# Reading substitutions in a minibinder against 2-dehydropantoate 2-reductase

The target is 2-dehydropantoate 2-reductase from Idiomarina, an enzyme of pantothenate biosynthesis.

Target sequence: MTKANLNWVVLGPGAIGGLIAGALLEHGQSVSVLPRKNRTREINWQVTHKQFKADYSAPVITQLLAENTVFVIAVKAFDVIQALQRITTLRGFNKAMPIIISHNGMVELPEPLKELNLHPLVTTHGAVRSRNENADLCIEHRGAGRSWLEVDPAVRNQPTDFDPGLVLQQAFPPLTLEQDLSQRRWLKFVINCVINPLTAVHQCANGELLKGSWQAQVYSLVAEAVAVANSQNVSLTTEECYKEVLLVAKETALNHSSMLQDIQQQRRTEIQQLTGYLINAGKTAGVATPTHQQLLNEFQQRYSG

Starting minibinder: MSEKAKEALQFFLFFAKAYYDASREYRANRDSMSGEERERVEDELESLRRLAEKYGDKFFRLLDEEEARR

This is the structural model for those sequences.
């Protein structure tokens, strides 16, 4: 067990952020939160999984950052740039501080933010955020999954003999440390670009995509997304990604996608950081995505963005 | 038989079955469909047929390559 003297700051204590913050607290870690609005000196939330229930509390960070601070950013894709900008304005912020970042979709960062010590996290845990009658934050851990965290030589070689990745691996298992998550990020991106907009447009559970009448469209969406992904120096095949899309749809057959849930709750969707990003990356690389373009048009006709 | 050939056969059978099932459903329901709906479904059926052909052709090509290596 590594020495546990890290100070964790969690931005976006939503579904995934709340799971991670709770797991870190259970592992004896020092956790603070940075909410969108600073209304109190602490944030409380509850995590449920099947019949298990745990209550957590963490202070809202308001002071000078400790030298050994580690950030966890788990916000919606359209809030990533703003969240990164916000942490750079905190007193004591240091560009060497590790930033673990988890979001759906892809986000093009402006150049100054690319200099930050970013570590992508990919997770398959399923969680839903809500509030009860008392306005308490509740997180339902709907499906245990696994996570992957990108590690670089700078984190591994830190002279203080600590490793946020090793701590998170123990606190939030199963978690695999990898040098390069590009392949996994693009695989998850491909899957989400197929499932999320289709289920949102047709207002159906994920399992509906398994019907034979969908398969030509699903195949075309996968093939186009794979071609774009491969233009970004990853190595995916249409066959593997198509099988993964069907597997995810089958394993989550009764679920509404996160995009459909956002629609149902009249919230902003990540359509631009999924389908929008894919189409633009395709244009830059000379890869046609007509099936995705048609799907985006249908989405925009049905919903205003 | 190689893993690539087995995968091609699996995809052939999958799309052939999807085509078969969708064709049966279309024949059962086509009289209640608009002309636009029929066109959309017929295009989808043609796409499934072409996908089945693609993986069937790939499967037999891979079998031929395996025999040539013997």
């Amino acid at each position: 067990m590594t020495k546990a003297n890290l100070n964790w700051v969690v931005l976006g204590p939503g579904a995934i952020g709340g799971l991670i913050a709770g797991a870190l607290l259970e592992h004896g870690q020092s956790v603070s939160v940075l909410p969108r609005k600073n209304r109190t000196r602490e944030i409380n939330w509850q995590v449920t999984h099947k019949q298990f229930k745990a209550d957590y509390s963490a202070p809202v960070i308001t002071q000078l950052l400790a030298e050994n601070t580690v950030f966890v950013i788990a916000v919606k894709a359209f809030d990533v740039i703003q969240a990164l900008q916000r942490i750079t304005t905190l007193r004591g912020f240091n560009k060497a501080m590790p930033i673990i970042i988890s979001h759906n979709g892809m986000v093009e960062l402006p150049e100054p933010l690319k200099e930050l010590n970013l570590h992508p996290l990919v997770t398959t845990h399923g969680a839903v955020r809500s509030r009860n009658e008392n306005a308490d934050l509740c997180i339902e851990h709907r499906g245990a999954g696994r996570s992957w965290l990108e590690v670089d030589p700078a984190v591994r070689n830190q002279p203080t003999d600590f490793d946020p990745g090793l701590v998170l691996q123990q606190a939030f298992p199963p978690l695999t440390l990898e040098q390069d998550l590009s392949q996994r990020r693009w695989l998850k991106f491909v899957i989400n670009c197929v499932i999320n907009p289709l289920t949102a447009v047709h207002q159906c559970a994920n399992g509906e995509l398994l019907k034979g009448s969908w398969q030509a469209q699903v195949y075309s969406l996968v093939a186009e997304a794979v071609a774009v992904a491969n233009s970004q120096n990853v190595s995916l095949t249409t066959e593997e990604c198509y099988k993964e899309v069907l597997l995810v749809a089958k394993e989550t057959a009764l679920n509404h996608s996160s995009m459909l849930q956002d629609i149902q709750q009249q919230r902003r969707t990540e359509i631009q950081q999924l389908t929008g990003y894919l189409i633009n990356a395709g244009k830059t690389a000379g890869v046609a995505t007509p099936t995705h373009q048609q799907l985006l048009n249908e989405f925009q006709q049905r919903y205003s963005g | 038989m190689s893993e690539k050939a087995k995968e091609a056969l699996q995809f052939f059978l999958f799309f052939a079955k999807a085509y078969y099932d969708a064709s049966r459903e279309y024949r059962a329901n086509r009289d209640s469909m608009s002309g636009e709906e029929r066109e959309r479904v017929e295009d989808e059926l043609e796409s499934l047929r072409r996908l089945a052909e693609k993986y069937g052709d790939k499967f037999f090509r891979l079998l031929d390559e395996e025999e040539a290596r013997r």

The site is a helical patch made of target residues G212, S213, Q215, A216, Y219, E239, Y242, K243 and L246. All structures and binding changes here are computed predictions, and none has been measured.

Each trial alters the incumbent, the best design so far. The binder has 70 residues, so any higher number belongs to the target. The starting design has no reliable placement on the target.

## Trial 1

F15Q swaps an aromatic ring in binder helix 1 for a polar amide. How would the predicted affinity compare with the incumbent's?

It is lower, and the starting design stays. Neither version docks reliably, so contacts cannot explain the difference.

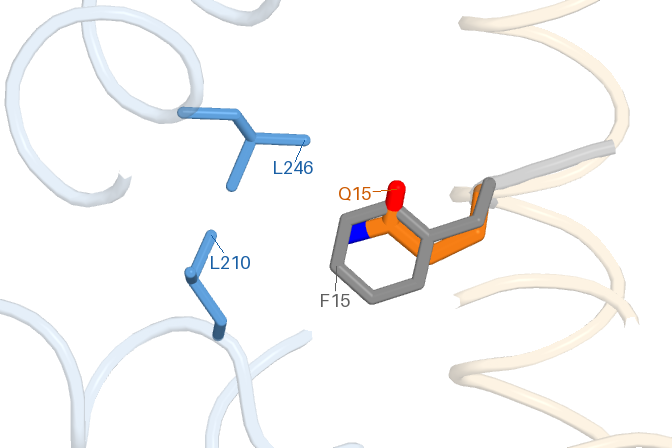
F15Q near target L210 and L246, with the old side chain in gray, the new one in orange and target residues in blue. Dashes in these pictures mark polar contacts in a single prediction; only those that persist from model to model count as bonds in the text.

## Trial 2

E44T and L51D change two helix 2 residues with no established contacts, removing one negative charge and introducing another. Is this variant a stronger predicted binder?

No, it is weaker. Its placement is also uncertain, and neither substitution can be singled out.

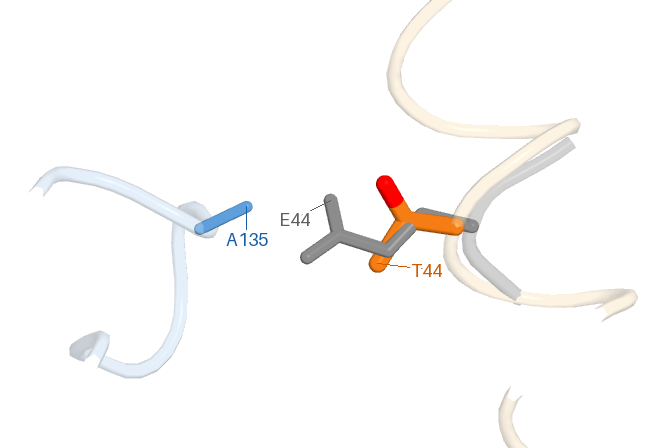
E44T near target A135.

## Trial 3

E42R reverses a charge in helix 2, and D43E lengthens the acid next door. Neither has a known partner. Would this variant be expected to beat the incumbent?

Probably not; it falls short. There is still no dependable interface from which to read a reason.

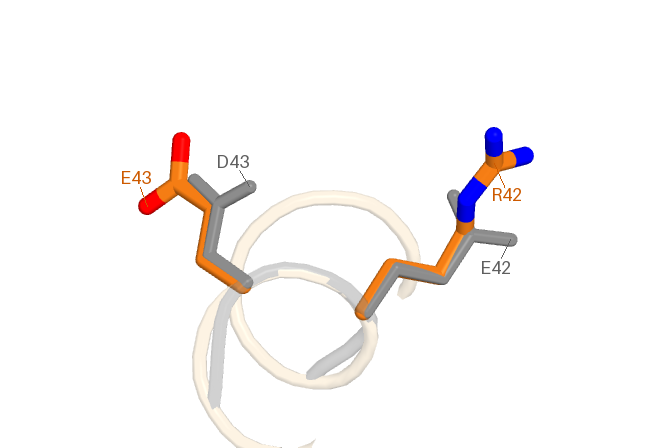
E42R and D43E, with no target residue close enough to draw.

## Trial 4

A18S adds a hydroxyl to a small helix 1 residue, also without established contacts. Does it cost any predicted binding?

No, it gains, and becomes the incumbent. The binder now settles on the target, with S18 grazing G212 and Q215. A small polar group may suit this spot, though such light contact hardly explains the change.

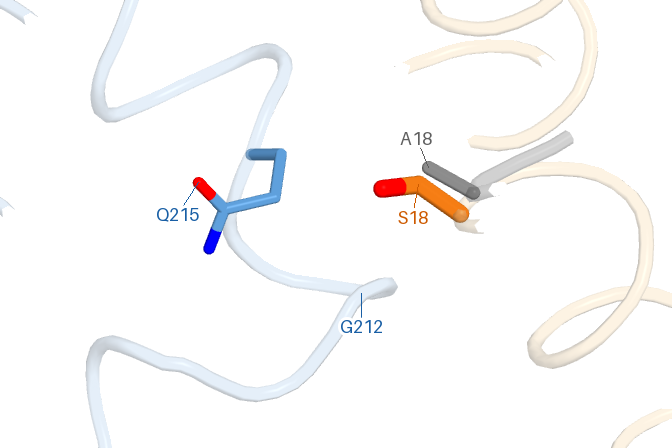
A18S beside target G212 and Q215.

## Trial 5

D43N and E44N turn two helix 2 acids into neutral amides. D43 has no persistent contact, while E44 rests against S213. Imagine a binder differing only in these: how would its modelled affinity compare?

It is much higher, and both substitutions carry forward. N44 hydrogen-bonds to the backbone of S213, while N43 stays clear of the target. The shorter amide plausibly fits that backbone better, but shedding two negative charges could also matter, and neither substitution is tried alone.

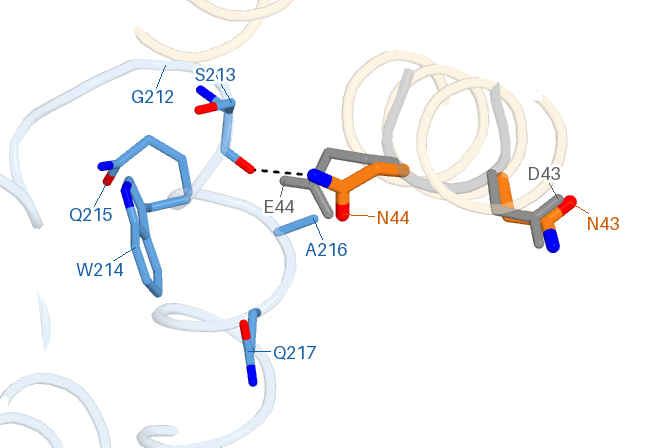
D43N and E44N, with the target stretch from G212 to Q217.

## Trial 6

Y55D puts a short acid in helix 2. Y55 lies against Y219 and E239 and hydrogen-bonds to both. Is the variant a stronger predicted binder?

No, it is far weaker, and its placement becomes unreliable. Aspartate probably lacks the reach and surface to replace the ring, and it would bring a negative charge toward E239.

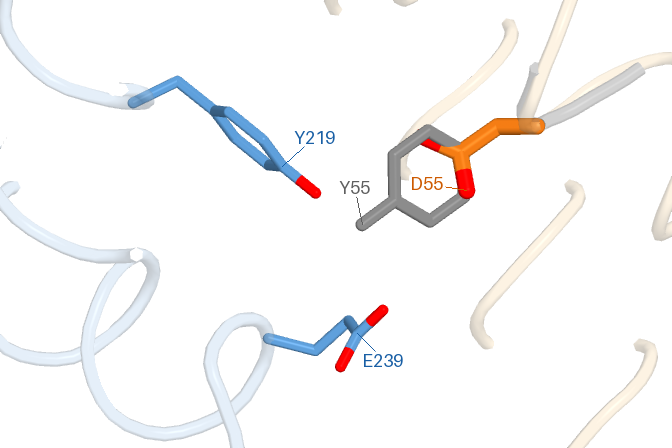
Y55D with target Y219 and E239.

## Trial 7

Q10E and F14H both alter helix 1. Q10 has no lasting contact, while F14 sits against Q215, Y242 and L246. Would the pair be expected to outdo the incumbent?

Most likely, yes, and both are kept. H14 gives up L246 but stays against Q215 and Y242, now hydrogen-bonding to each. E10 brushes K243, and binder S18 gains a hydrogen bond to Q215. A ring that can also make polar bonds seems to suit these neighbours, although E10's attraction to the lysine may contribute.

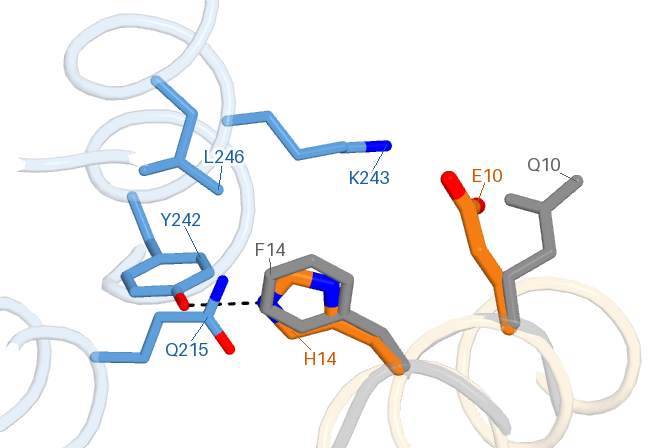
Q10E and F14H with target Q215, Y242, K243 and L246.

## Trial 8

E7D shortens a helix 1 acid, and H14F restores phenylalanine. E7 forms a salt bridge with K243 and leans on E239 despite their like charges; H14 contacts and hydrogen-bonds to Q215 and Y242. Is there a predicted cost in binding?

Yes, a large one. D7 keeps the salt bridge but leaves E239, and F14 regains L246 but loses both hydrogen bonds. Binder S18 also loses its bond to Q215, and binder L51 its contact with A216. This fits the idea that histidine's polar bonds help, but E7D may share the blame.

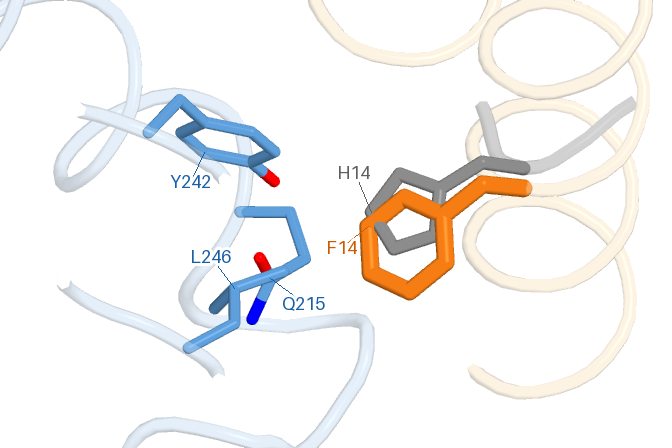
H14F with target Q215, Y242 and L246.

## Trial 9

S18H and N44F put rings in place of two small polar residues. In the incumbent, S18 hydrogen-bonds to Q215, and N44 only skims G212, S213 and A216. How would the computed affinity compare?

It is much lower, and the variant no longer docks convincingly. Both positions face the target around G212, where bulky rings may not fit. Either substitution could be responsible.

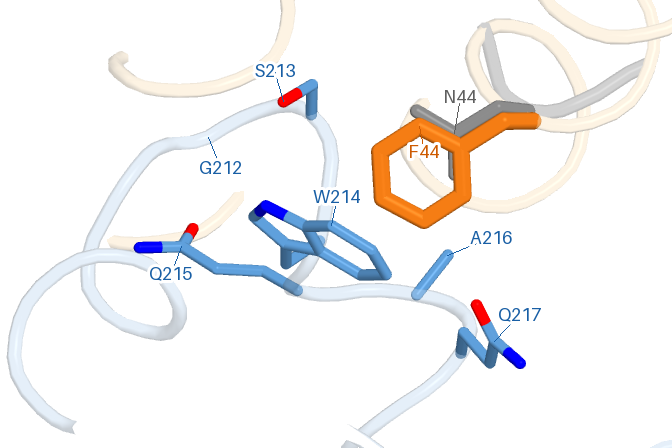
N44F with the target stretch from G212 to Q217.

## Trial 10

F15L and Y55K replace two aromatics. F15 nestles against Y219 and Y242, while Y55 contacts and hydrogen-bonds to Y219 and E239. Is this a stronger binder in the prediction?

No, it is far weaker, with no trustworthy placement. Lysine could in principle pair with E239, but removing both rings around Y219 probably costs too much packing. Their separate effects are unresolved.

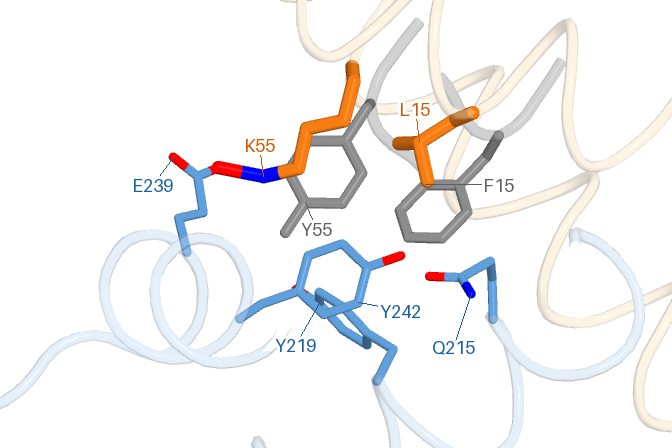
F15L and Y55K with target Q215, Y219, E239 and Y242.

## Trial 11

K54R exchanges one positive side chain for another in helix 2, where K54 hydrogen-bonds to Y219. Would the variant be expected to beat the incumbent?

Probably not; they come out about even, and K54 stays. R54 makes only glancing contact with Y219, which suggests that the lysine's hydrogen bond contributes little.

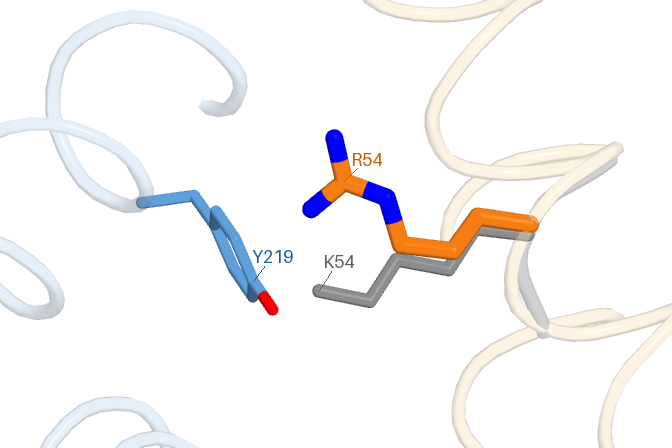
K54R beside target Y219.

## Trial 12

F15Q returns, now in an incumbent where F15 rests against Y219 and Y242. Does it cost predicted binding?

Yes, a great deal, and the binding pose becomes uncertain. This lone substitution shows that position 15 matters in the model. A flexible polar amide is likely a poor stand-in for a flat nonpolar ring against two tyrosines.

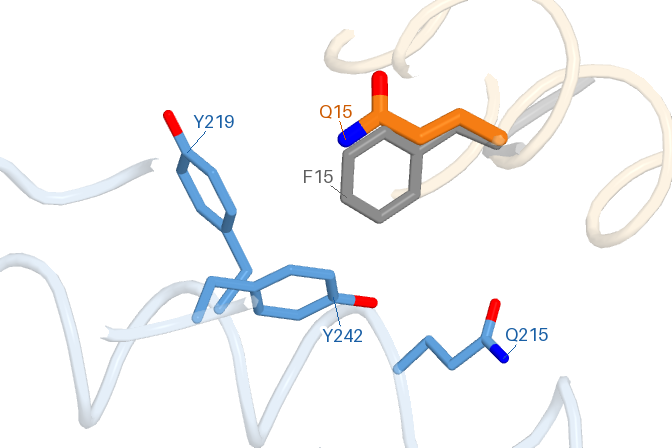
F15Q with target Q215, Y219 and Y242.

## Trial 13

E10H replaces the acid that brushes K243, and F15V puts a small branched side chain in place of the ring against Y219 and Y242. Imagine this pair in the incumbent: how would the modelled affinity compare?

It is far lower, with no settled placement. Valine is nonpolar but may be too short to reach both tyrosines. Losing the charge at position 10 could add to the effect.

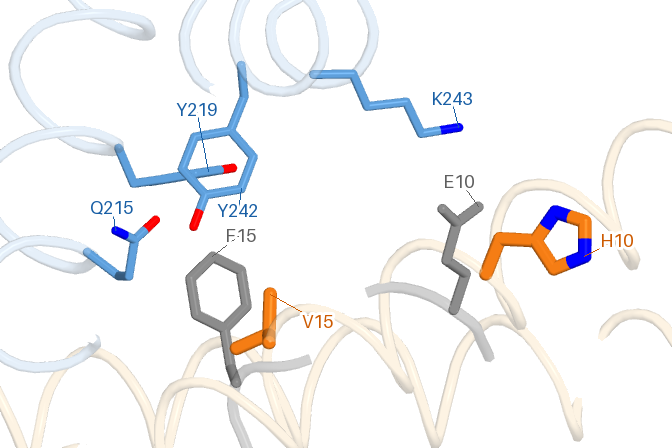
E10H and F15V with target Q215, Y219, Y242 and K243.

## Trial 14

F15H offers Y219 and Y242 a smaller, more polar ring than the phenylalanine they now touch. Is this variant a stronger predicted binder?

No, it is much weaker and cannot be placed reliably. Aromatic character alone seems insufficient. Together with the glutamine, leucine and valine variants, this suggests that position 15 needs a broad nonpolar face.

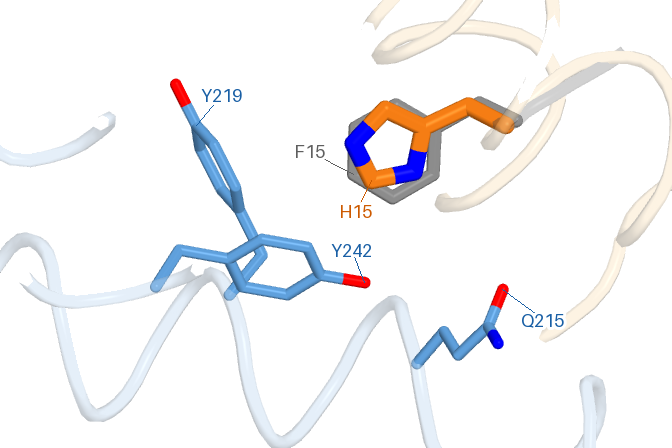
F15H with target Q215, Y219 and Y242.

## Trial 15

S47E adds length and negative charge in helix 2, where S47 just grazes A216. Would it be expected to beat the incumbent?

Probably not; the two are roughly level, and S47 stays. E47 touches A216 just as lightly, so this position probably lies at the rim, with room for a longer side chain.

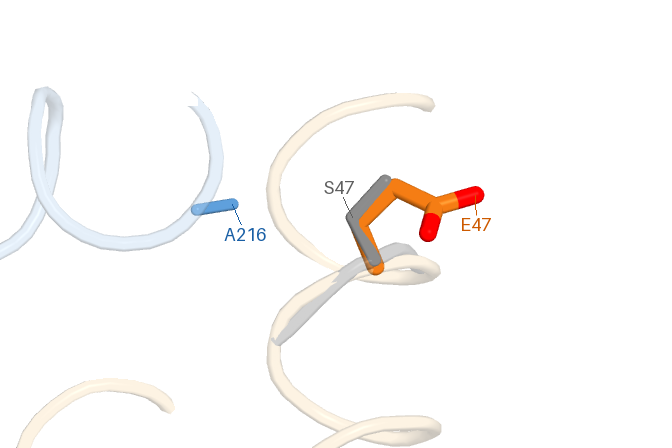
S47E beside target A216.

## Trial 16

V41A trims a helix 2 residue that has no persistent target contact. Does it cost any predicted binding?

No, it gains, and becomes the incumbent. A41 also stays off the target, but binder F15 now reaches Q215, and binder S18 trades its hydrogen bond to Q215 for closer packing against G212 and Q215. The effect is presumably indirect: alanine favors helices and may let the binder seat itself differently.

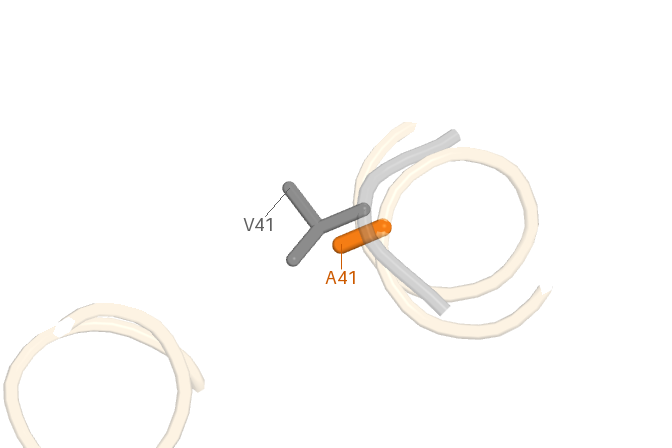
V41A, with no target residue close enough to draw.

## The best design and what the target wants

The best design carries Q10E, F14H, A18S, V41A, D43N and E44N. It is predicted to bind far better than the start, with a confidently modelled interface.

Final sequence: MSEKAKEALEFFLHFAKSYYDASREYRANRDSMSGEERERAENNLESLRRLAEKYGDKFFRLLDEEEARR

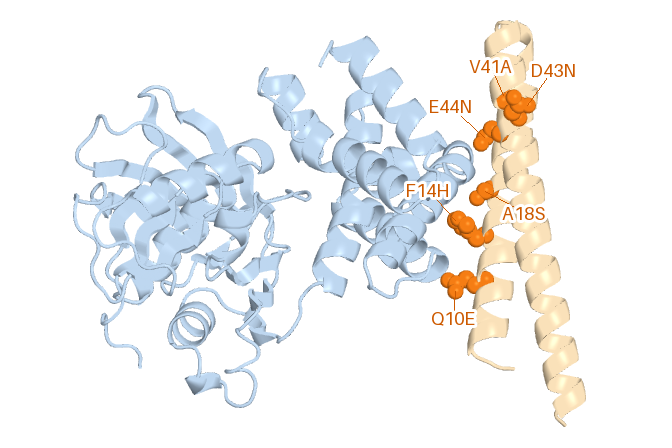
The whole final complex, with the target in pale blue, the binder in pale orange and side chains that differ from the start as orange spheres.

The predictions favor two large aromatics around target Y219: binder F15, which also meets Q215 and Y242, and binder Y55, which hydrogen-bonds to Y219 and E239. Binder F11, L48 and L51 extend the packing, though none is varied alone. Beside Q215 and Y242, the favored design has a polar ring, H14, which keeps its hydrogen bond to Y242.

Near G212 and S213, the predictions favor small side chains, with S18 fitting closely and N44 bonding to the S213 backbone. Across the site, binder E7 pairs with K243 and binder K58 with E239, although these salt bridges are not tested separately. Positions 47 and 54 tolerate the substitutions tried, and alanine is preferred to valine at 41, away from the interface.

The predictions argue against smaller or more polar residues at 15, a short acid at 55, bulky rings at 18 and 44 together, and shortening E7 while returning 14 to phenylalanine.